# Side-chain swaps in a nanobody against a STAS domain protein

The target was a STAS domain-containing protein from Leptotrichiaceae: MDNFLYAKLNNEYVFKICGKATMKNSKIFSDFVDDKINESEGISFDMSETTYMDSTFLGLVAKYSIDVKMNKGKSLVILNPSEEAYMFLKQTGIIKFIELISKEDISNYTEHISGNDFSNMDEKSKYILEMHEILMGLNEENEKVFKPVVDAMKKVIK

The starting nanobody was: EVQLVESGGGLVQPGGSLRLSCAASGFTFKYYIMSWVRQAPGKGLEWIGRIWLNGNTNYNPSLKSLVTISRDNSKNTLYLQMNSLRAEDTATYYCARAYPFGSSGIGDLGIWGQGTTVTVSS

Predicted starting complex, target first:
């Protein structure tokens, strides 16, 4: 139910995000995307079956929107966002940095993304902090919303 | 509290070089896009360029041959190298923290430093 799929279309990768995307599965997704992003001209996220995204995963989406823009001069593409996905992207301001596209379903998703979770709590905590730092840096509103959470995390992680 | 403090300004002769520094504190420097802006006496603000998290840069095309922006994330410091300076480069130079709106310019800048003054004169 909660899973990640991918397909290669021409010189681009499309990643489908099914169900809930959270701190519990963000590392599996990011490790795989990081492996593919340098060999492509761009990446797209299909959010047609996305039901929920927490702030950790939204920070990861923000990270890729920045990475694609700064490294490739292109916008990260979000395909067919569900109503829930659209609302999360809008609330965090990510929507200003991405391109939304409506398109027929990509029916040839043949590959399932799998991988390893965090090896320890310290690694997990640092990852979560990083995603929130990135989200905080997107705009003034996010800085206000996320600064207390980030400050609290920094005290614990020391 | 977020602070940006520029330094390295001063008097320099035409044709000379100068390196400006911007010390950042109160935020996690490595996660922010940074920019340099200048203001010549009696003129408007002129965007010089920006540097992304990974060190990639974009420059104002009119200044591209004169300037190099770099950053040292381990020292929380932003740099502006200027070469072949001319009298028209006399200005107050500001560093600023930027948001990723995808276009160059002053409109995406949040926090500014106080500036450092560069005077190019014989």
């Amino acid at each position: 139910m909660d899973n990640f799929l991918y397909a290669k279309l021409n010189n681009e990768y499309v990643f489908k995000i099914c169900g809930k995307a959270t701190m519990k599965n963000s590392k599996i997704f990011s490790d795989f995307v990081d492996d593919k992003i340098n060999e492509s001209e761009g990446i797209s996220f299909d959010m047609s079956e996305t039901t929920y995204m927490d702030s950790t995963f939204l920070g990861l989406v923000a990270k890729y929107s920045i990475d694609v823009k700064m490294n490739k001069g292109k916008s990260l593409v979000i395909l067919n966002p569900s109503e829930e996905a659209y609302m999360f992207l809008k609330q965090t301001g990510i929507i200003k940095f991405i391109e939304l596209i409506s398109k027929e379903d990509i029916s040839n998703y043949t590959e399932h993304i799998s991988g390893n979770d965090f090896s320890n709590m310290d690694e997990k905590s640092k990852y979560i902090l990083e995603m929130h730092e990135i989200l905080m840096g997107l705009n003034e509103e996010n800085e206000k919303v996320f600064k207390p959470v980030v400050d609290a995390m920094k005290k614990v992680i020391k | 509290e977020v602070q940006l403090v520029e330094s390295g300004g001063g008097l320099v002769q035409p044709g000379g070089s100068l390196r400006l520094s911007c010390a950042a504190s109160g935020f996690t420097f490595k996660y922010y896009i940074m920019s340099w802006v200048r203001q010549a006496p009696g003129k408007g603000l002129e965007w010089i360029g920006r540097i992304w998290l990974n060190g990639n840069t974009n420059y104002n095309p009119s200044l591209k041959s004169l300037v190099t922006i770099s950053r040292d994330n381990s020292k929380n410091t932003l740099y502006l190298q200027m070469n072949s300076l001319r009298a028209e480069d006399t200005a107050t130079y500001y560093c600023a923290r930027a948001y990723p709106f995808g276009s160059s310019g002053i409109g995406d800048l949040g926090i500014w430093g106080q500036g450092t003054t560069v005077t190019v004169s014989s």

The site was mostly helical. Target Ile66, Met70, Phe97, Ile134 and Leu138 offered nonpolar surface, Gly137 left backbone accessible, and Glu130, Glu133, Glu140 and Glu143 supplied negative charge. Numbering is sequential along each chain, without an antibody scheme.

All structures and outcomes here are computed predictions, not verified by measurement. Each mutant was compared with the template, the best design up to that point.

## N54E/F101M

Binder Asn54, in CDR2, touched target Met70 and hydrogen-bonded to Asn71, while Phe101, in CDR3, lay against target Lys96 and Phe97. With N54E/F101M installed, the nanobody was predicted to be a far inferior binder. No reliable pose emerged, and neither swap could be blamed alone.

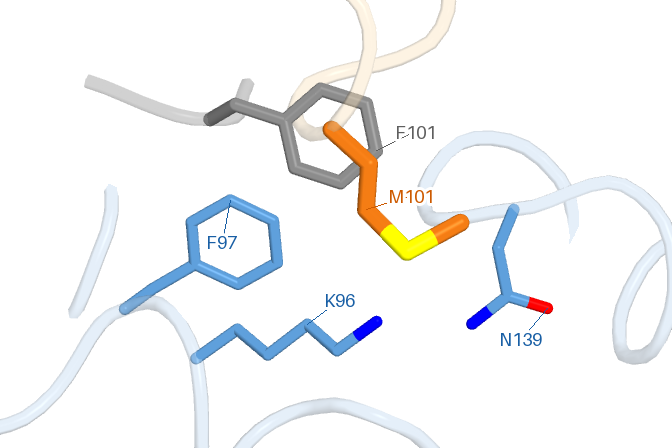
F101M beside target Lys96, Phe97 and Asn139, with the old side chain gray, the new one orange and target residues blue. Throughout, dashed lines are the polar contacts of just the one model drawn; the text follows the consensus of the predictions, so the two can differ.

## P100V

Pro100, in CDR3, rested on target Ile66, Phe97 and Leu138. Predicted affinity with P100V fell far below the template's. The complex became uncertain, perhaps because this version of the loop relied on proline's rigidity.

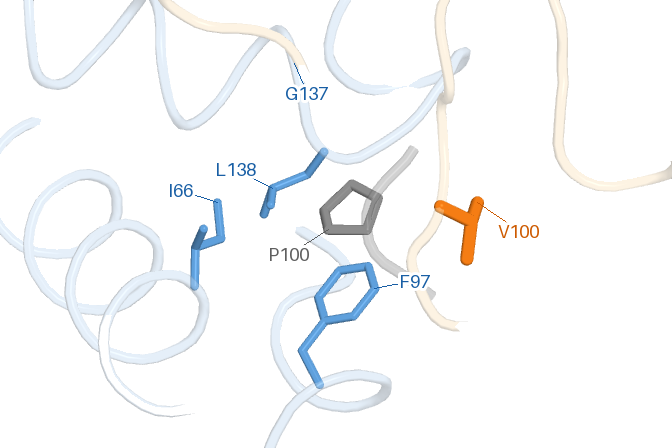
P100V overlaid on the template's pose, near target Ile66, Phe97 and Leu138.

## Y32V/Y99H/P100V

Tyr32, in CDR1, touched target Gly137; Tyr99, in CDR3, covered target Gly137 to Asn139; and binder Pro100 met the nonpolar patch. The Y32V/Y99H/P100V change was predicted to hurt binding greatly. No dependable pose remained, but P100V had done that alone, so little could be learned about the tyrosines.

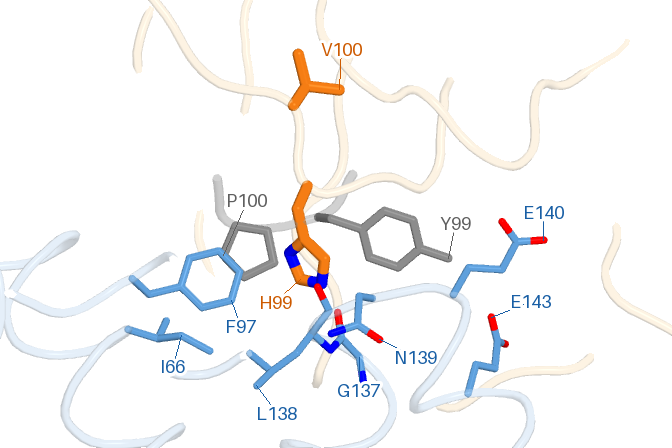
Y99H and P100V overlaid on the template's pose, near target Phe97, Gly137 and Leu138.

## F101G/G107D

Binder Phe101 leaned on target Lys96 and Phe97, whereas Gly107, also in CDR3, had no lasting contact. With F101G/G107D installed, the nanobody was predicted to be a superior binder, and it became the template.

Gly101 only grazed target Phe97 and Asp107 found no steady partner, but binder Tyr32 gained a hydrogen bond to target Glu143. Glycine's flexibility may have let the loop resettle, although neither swap was isolated.

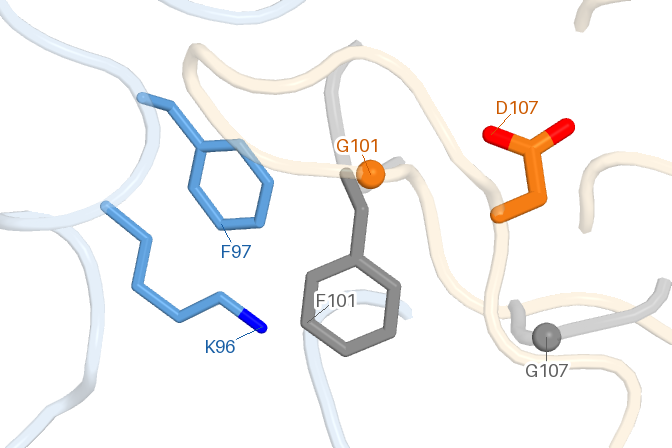
F101G and G107D, with target Lys96 and Phe97.

## T28S/P100V/G110H

Thr28, in CDR1, touched target Glu133 and hydrogen-bonded to it and Lys154. In CDR3, Pro100 now met target Phe97 and Leu138, and Gly110 had no regular partner. Predicted affinity improved with T28S/P100V/G110H, and all three swaps were carried forward.

Ser28 kept threonine's hydroxyl and contacts, while His110 made no stable contact. Val100 reached target Ile66, Phe97, Gly137 and Leu138. Backbone hydrogen bonds now joined binder Val100 to target Gly137 and binder Gly101 to target Leu138, and binder Tyr99 settled against target Glu143. In CDR2, Trp52 left target Ile66 and Lys69, and Asn56 lost its bond to target Asn71.

Unlike proline, valine has a backbone NH to donate. Given its earlier poor showing, it may have needed the more flexible Gly101 beside it, though the other swaps could also have contributed.

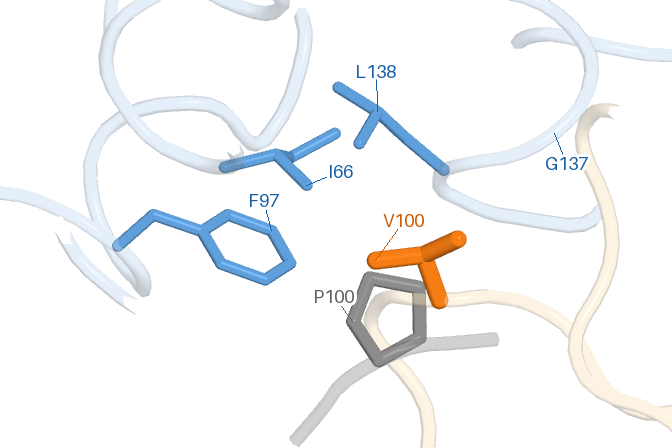
P100V among target Ile66, Phe97, Gly137 and Leu138.

## Y99R

Binder Tyr99 lay across target Gly137 to Glu140 and against Glu143, to which it also hydrogen-bonded. The Y99R change was predicted to hurt binding severely. The mutant had no clear placement, suggesting that positive charge near the glutamates could not replace the ring.

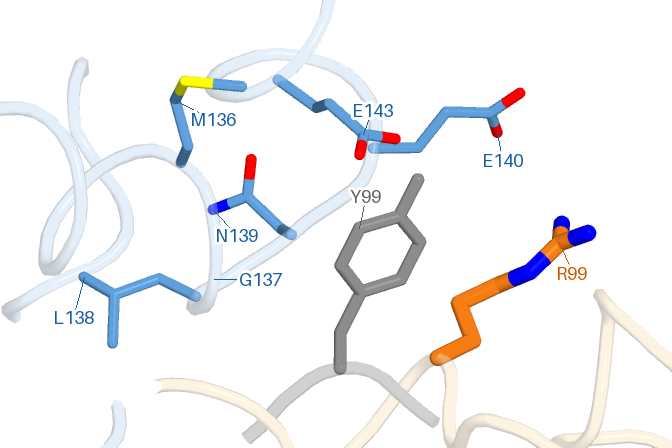
Y99R overlaid on the template's pose, near target Glu140 and Glu143.

## Y99S

Binder Tyr99 offered the same stretch both a broad face and a hydroxyl. With Y99S installed, the nanobody was expected to bind far less well. Its pose was unresolved; serine's hydroxyl probably lacked the reach, and the ring's packing surface was gone.

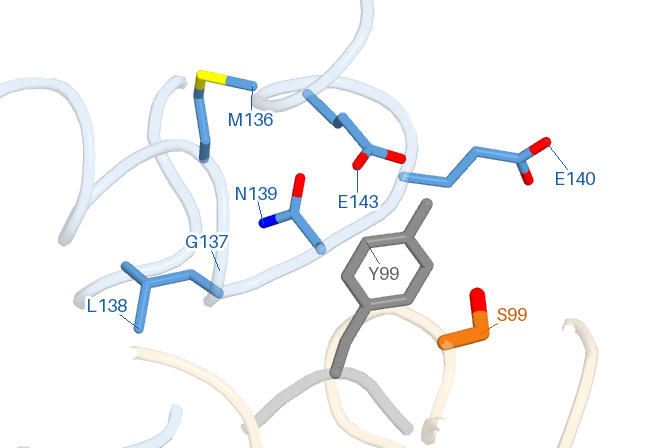
Y99S overlaid on the template's pose, near target Gly137, Asn139 and Glu143.

## Y32S/V100A

Binder Tyr32 touched target Gly137 and bonded to Glu143, while binder Val100 sat against target Ile66, Phe97, Gly137 and Leu138. Computed affinity declined steeply with Y32S/V100A. No convincing complex formed, plausibly because the shorter side chains left gaps.

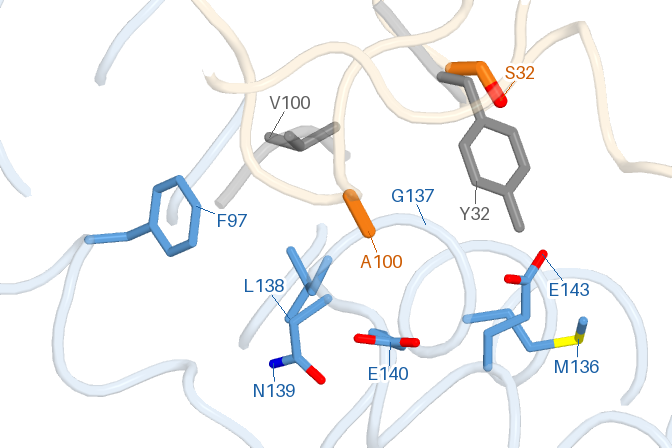
Y32S and V100A overlaid on the template's pose, near target Phe97, Gly137 and Glu143.

## Y31K/Y99H/V100H

Tyr31, in CDR1, rested on target Glu130, Glu133 and Ile134, while binder Tyr99 and Val100 shared target Gly137 and Leu138. The Y31K/Y99H/V100H change was predicted to weaken binding greatly. The pose was unreliable. Polar histidine may have suited valine's nonpolar patch poorly, but any of the swaps could have been responsible.

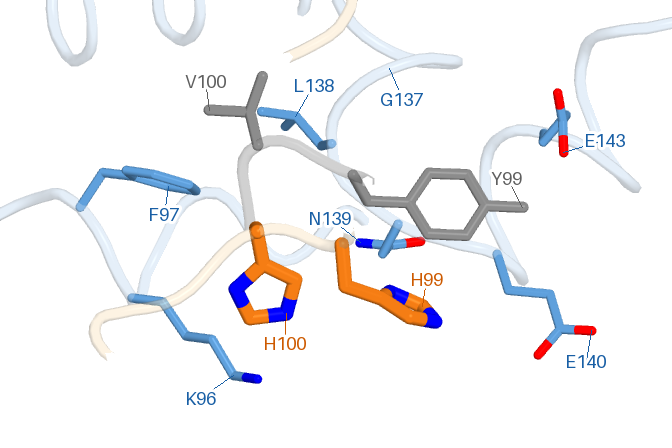
Y99H and V100H overlaid on the template's pose, near target Phe97, Leu138 and Glu143.

## Y99V

Binder Tyr99 spanned target Asn139, a loop residue, and its helical neighbors. With Y99V installed, the nanobody was modelled as a far poorer binder. It could not be placed reliably, suggesting that a short nonpolar branch was no substitute for the ring and hydroxyl.

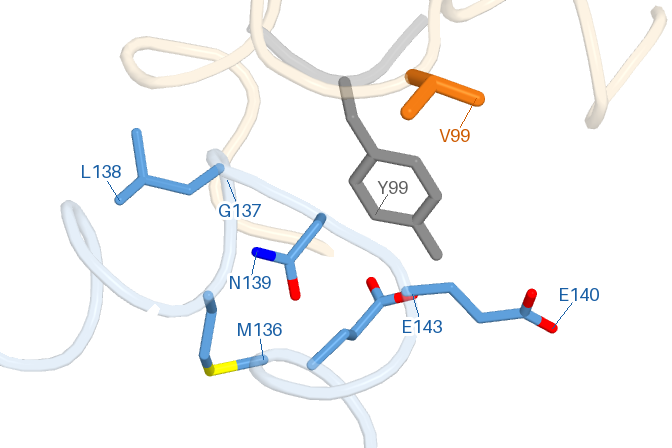
Y99V overlaid on the template's pose, near target Leu138, Asn139 and Glu140.

## G102F

Gly102, in CDR3, only brushed target Leu138. Predicted affinity dropped sharply with G102F. No trustworthy pose emerged, and the faint original contact did not explain why. The loop may have needed glycine's small size or backbone freedom.

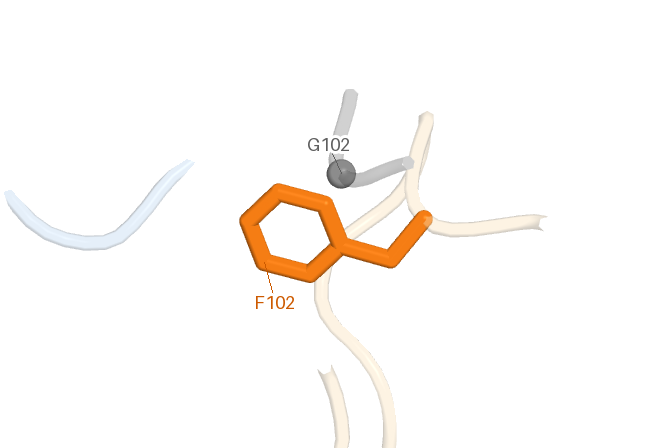
G102F overlaid on the template's pose, with no target residue close enough to draw.

## S28K/Y31I

Binder Ser28 hydrogen-bonded to target Glu133 and Lys154, and binder Tyr31 covered target Glu130, Glu133 and Ile134. The S28K/Y31I change was predicted to hurt binding badly.

Lys28 formed a salt bridge with target Glu133 but lacked the bond to Lys154, and Ile31 touched only target Glu133. Binder Leu53 gained contact with target Met70, while binder Tyr32 lost its bond to target Glu143 and Val100 its packing against target Gly137. The new salt bridge apparently could not repay these losses.

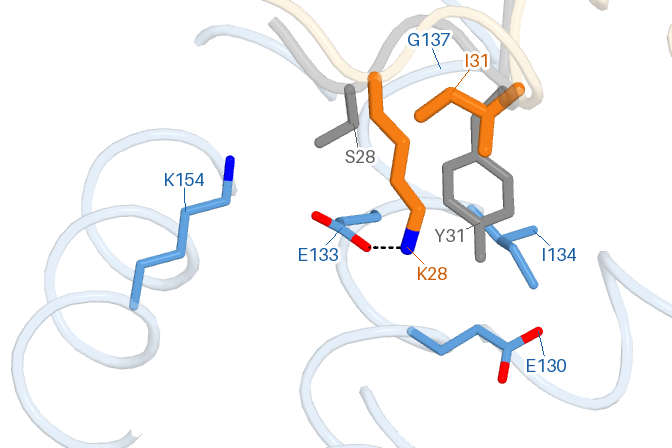
S28K and Y31I beside target Glu130, Glu133, Ile134 and Lys154.

## Y31E

Binder Tyr31 lay against target Ile134 and the acidic Glu130 and Glu133. With Y31E installed, the nanobody was predicted to be a far weaker binder. It had no settled pose, probably reflecting both lost ring packing and charge repulsion.

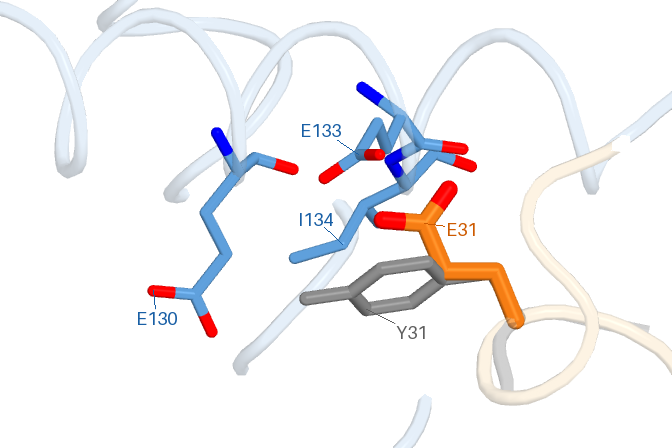
Y31E overlaid on the template's pose, near target Glu130, Glu133 and Ile134.

## Y32L

Binder Tyr32 contacted target Gly137 and hydrogen-bonded to Glu143. Expected affinity with Y32L was far below the template's. The placement was doubtful, perhaps because leucine offered neither a flat ring nor a hydroxyl.

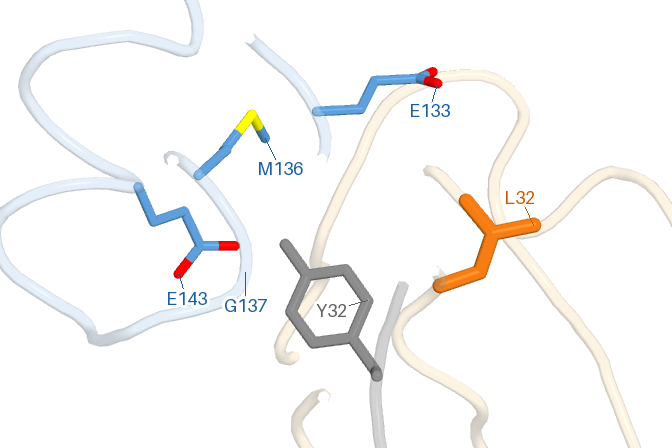
Y32L beside target Glu133, Met136, Gly137 and Glu143.

## Y31M/R97K/Y99N

Arg97, in CDR3, formed a salt bridge with target Glu143, also a partner of binder Tyr99, while binder Tyr31 met target Glu130, Glu133 and Ile134. The Y31M/R97K/Y99N change was computed to harm binding greatly. No credible pose was found. Losing the rings might have sufficed, so lysine's own effect remained unknown.

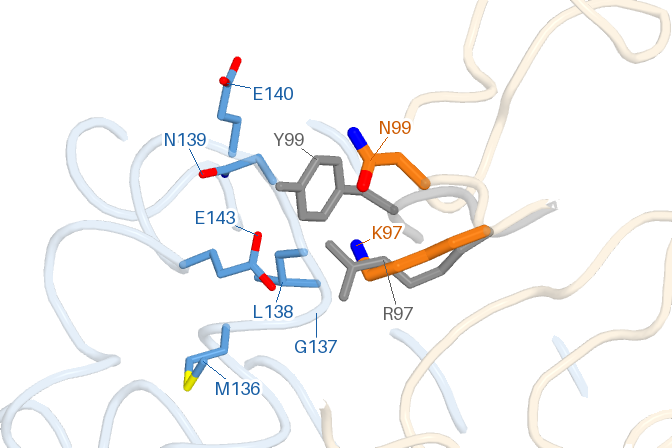
R97K and Y99N overlaid on the template's pose, near target Gly137, Glu140 and Glu143.

## W52L

Binder Trp52 by now touched only target Met70. With W52L installed, the nanobody was predicted to be a superior binder, and this mutant became the template.

Leu52 kept that contact, binder Leu53 joined it, and binder Asn54 gained a hydrogen bond to the backbone of target Met70. The smaller nonpolar side chain probably let CDR2 fit more closely around the methionine.

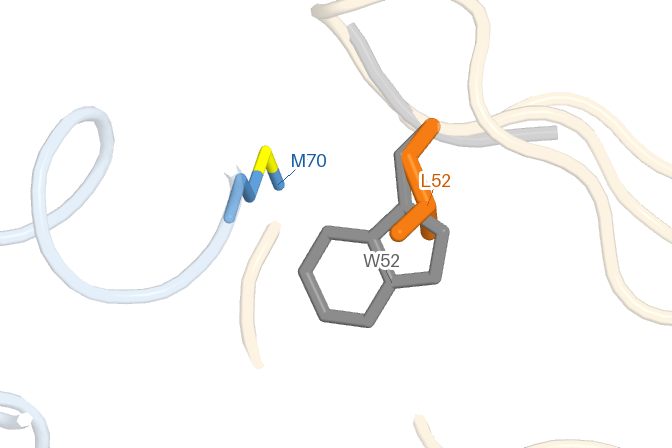
W52L beside target Met70.

## Y99H/V100W

Binder Tyr99 bonded to target Glu143, and binder Val100 nestled against target Ile66, Phe97 and Leu138. Predicted affinity declined heavily with Y99H/V100W. The complex was poorly defined; tryptophan may have been too bulky, or histidine too short to stand in for tyrosine.

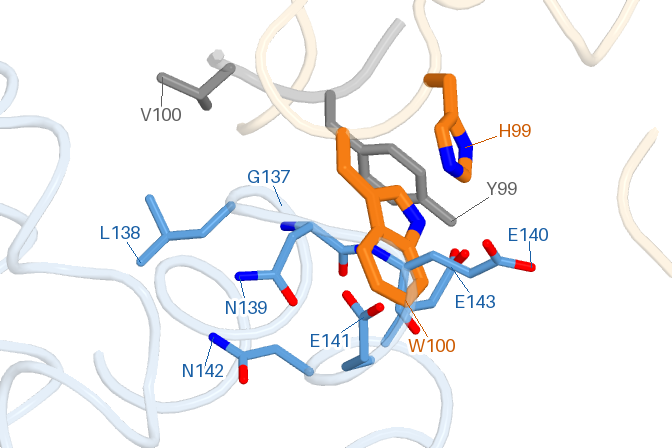
Y99H and V100W overlaid on the template's pose, near target Gly137, Leu138 and Glu143.

## What this target wants from a binder

The best design, T28S/W52L/P100V/F101G/G107D/G110H, had a confidently modelled interface and was predicted to bind far better than the start: EVQLVESGGGLVQPGGSLRLSCAASGFSFKYYIMSWVRQAPGKGLEWIGRILLNGNTNYNPSLKSLVTISRDNSKNTLYLQMNSLRAEDTATYYCARAYVGGSSGIDDLHIWGQGTTVTVSS

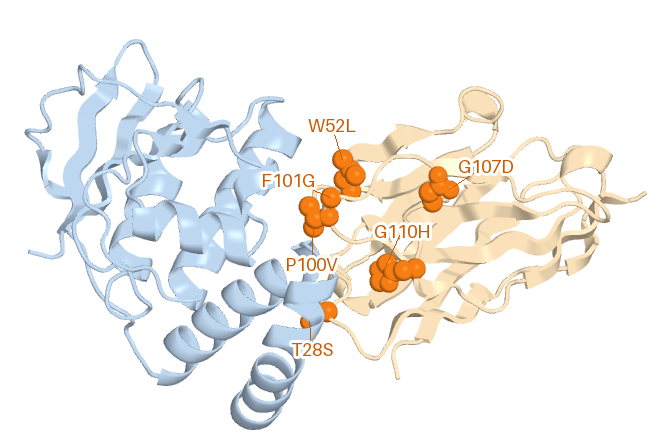
The final complex, with the target pale blue, the binder pale orange and side chains that differ from the start as orange spheres.

The predictions favored tyrosines at binder positions 31, 32 and 99. Tyr31 covered target Glu130, Glu133 and Ile134, finally also hydrogen-bonding to Glu130, while Tyr32 and Tyr99 joined binder Arg97 around target Glu143. A small hydroxyl side chain at position 28 suited target Glu133 and Lys154.

For the nonpolar surfaces, they favored moderate size: binder Leu52 and Leu53 against target Met70, supported by hydrogen bonds from binder Asn54, and binder Val100 against target Ile66, Phe97 and Leu138. Valine fared well only alongside Gly101 and the accompanying swaps.

They argued against replacing any of the three tyrosines, placing an acid at position 31 or adding bulk at 102. Alanine, histidine and tryptophan at 100 also fared poorly, though each was tried only in combination.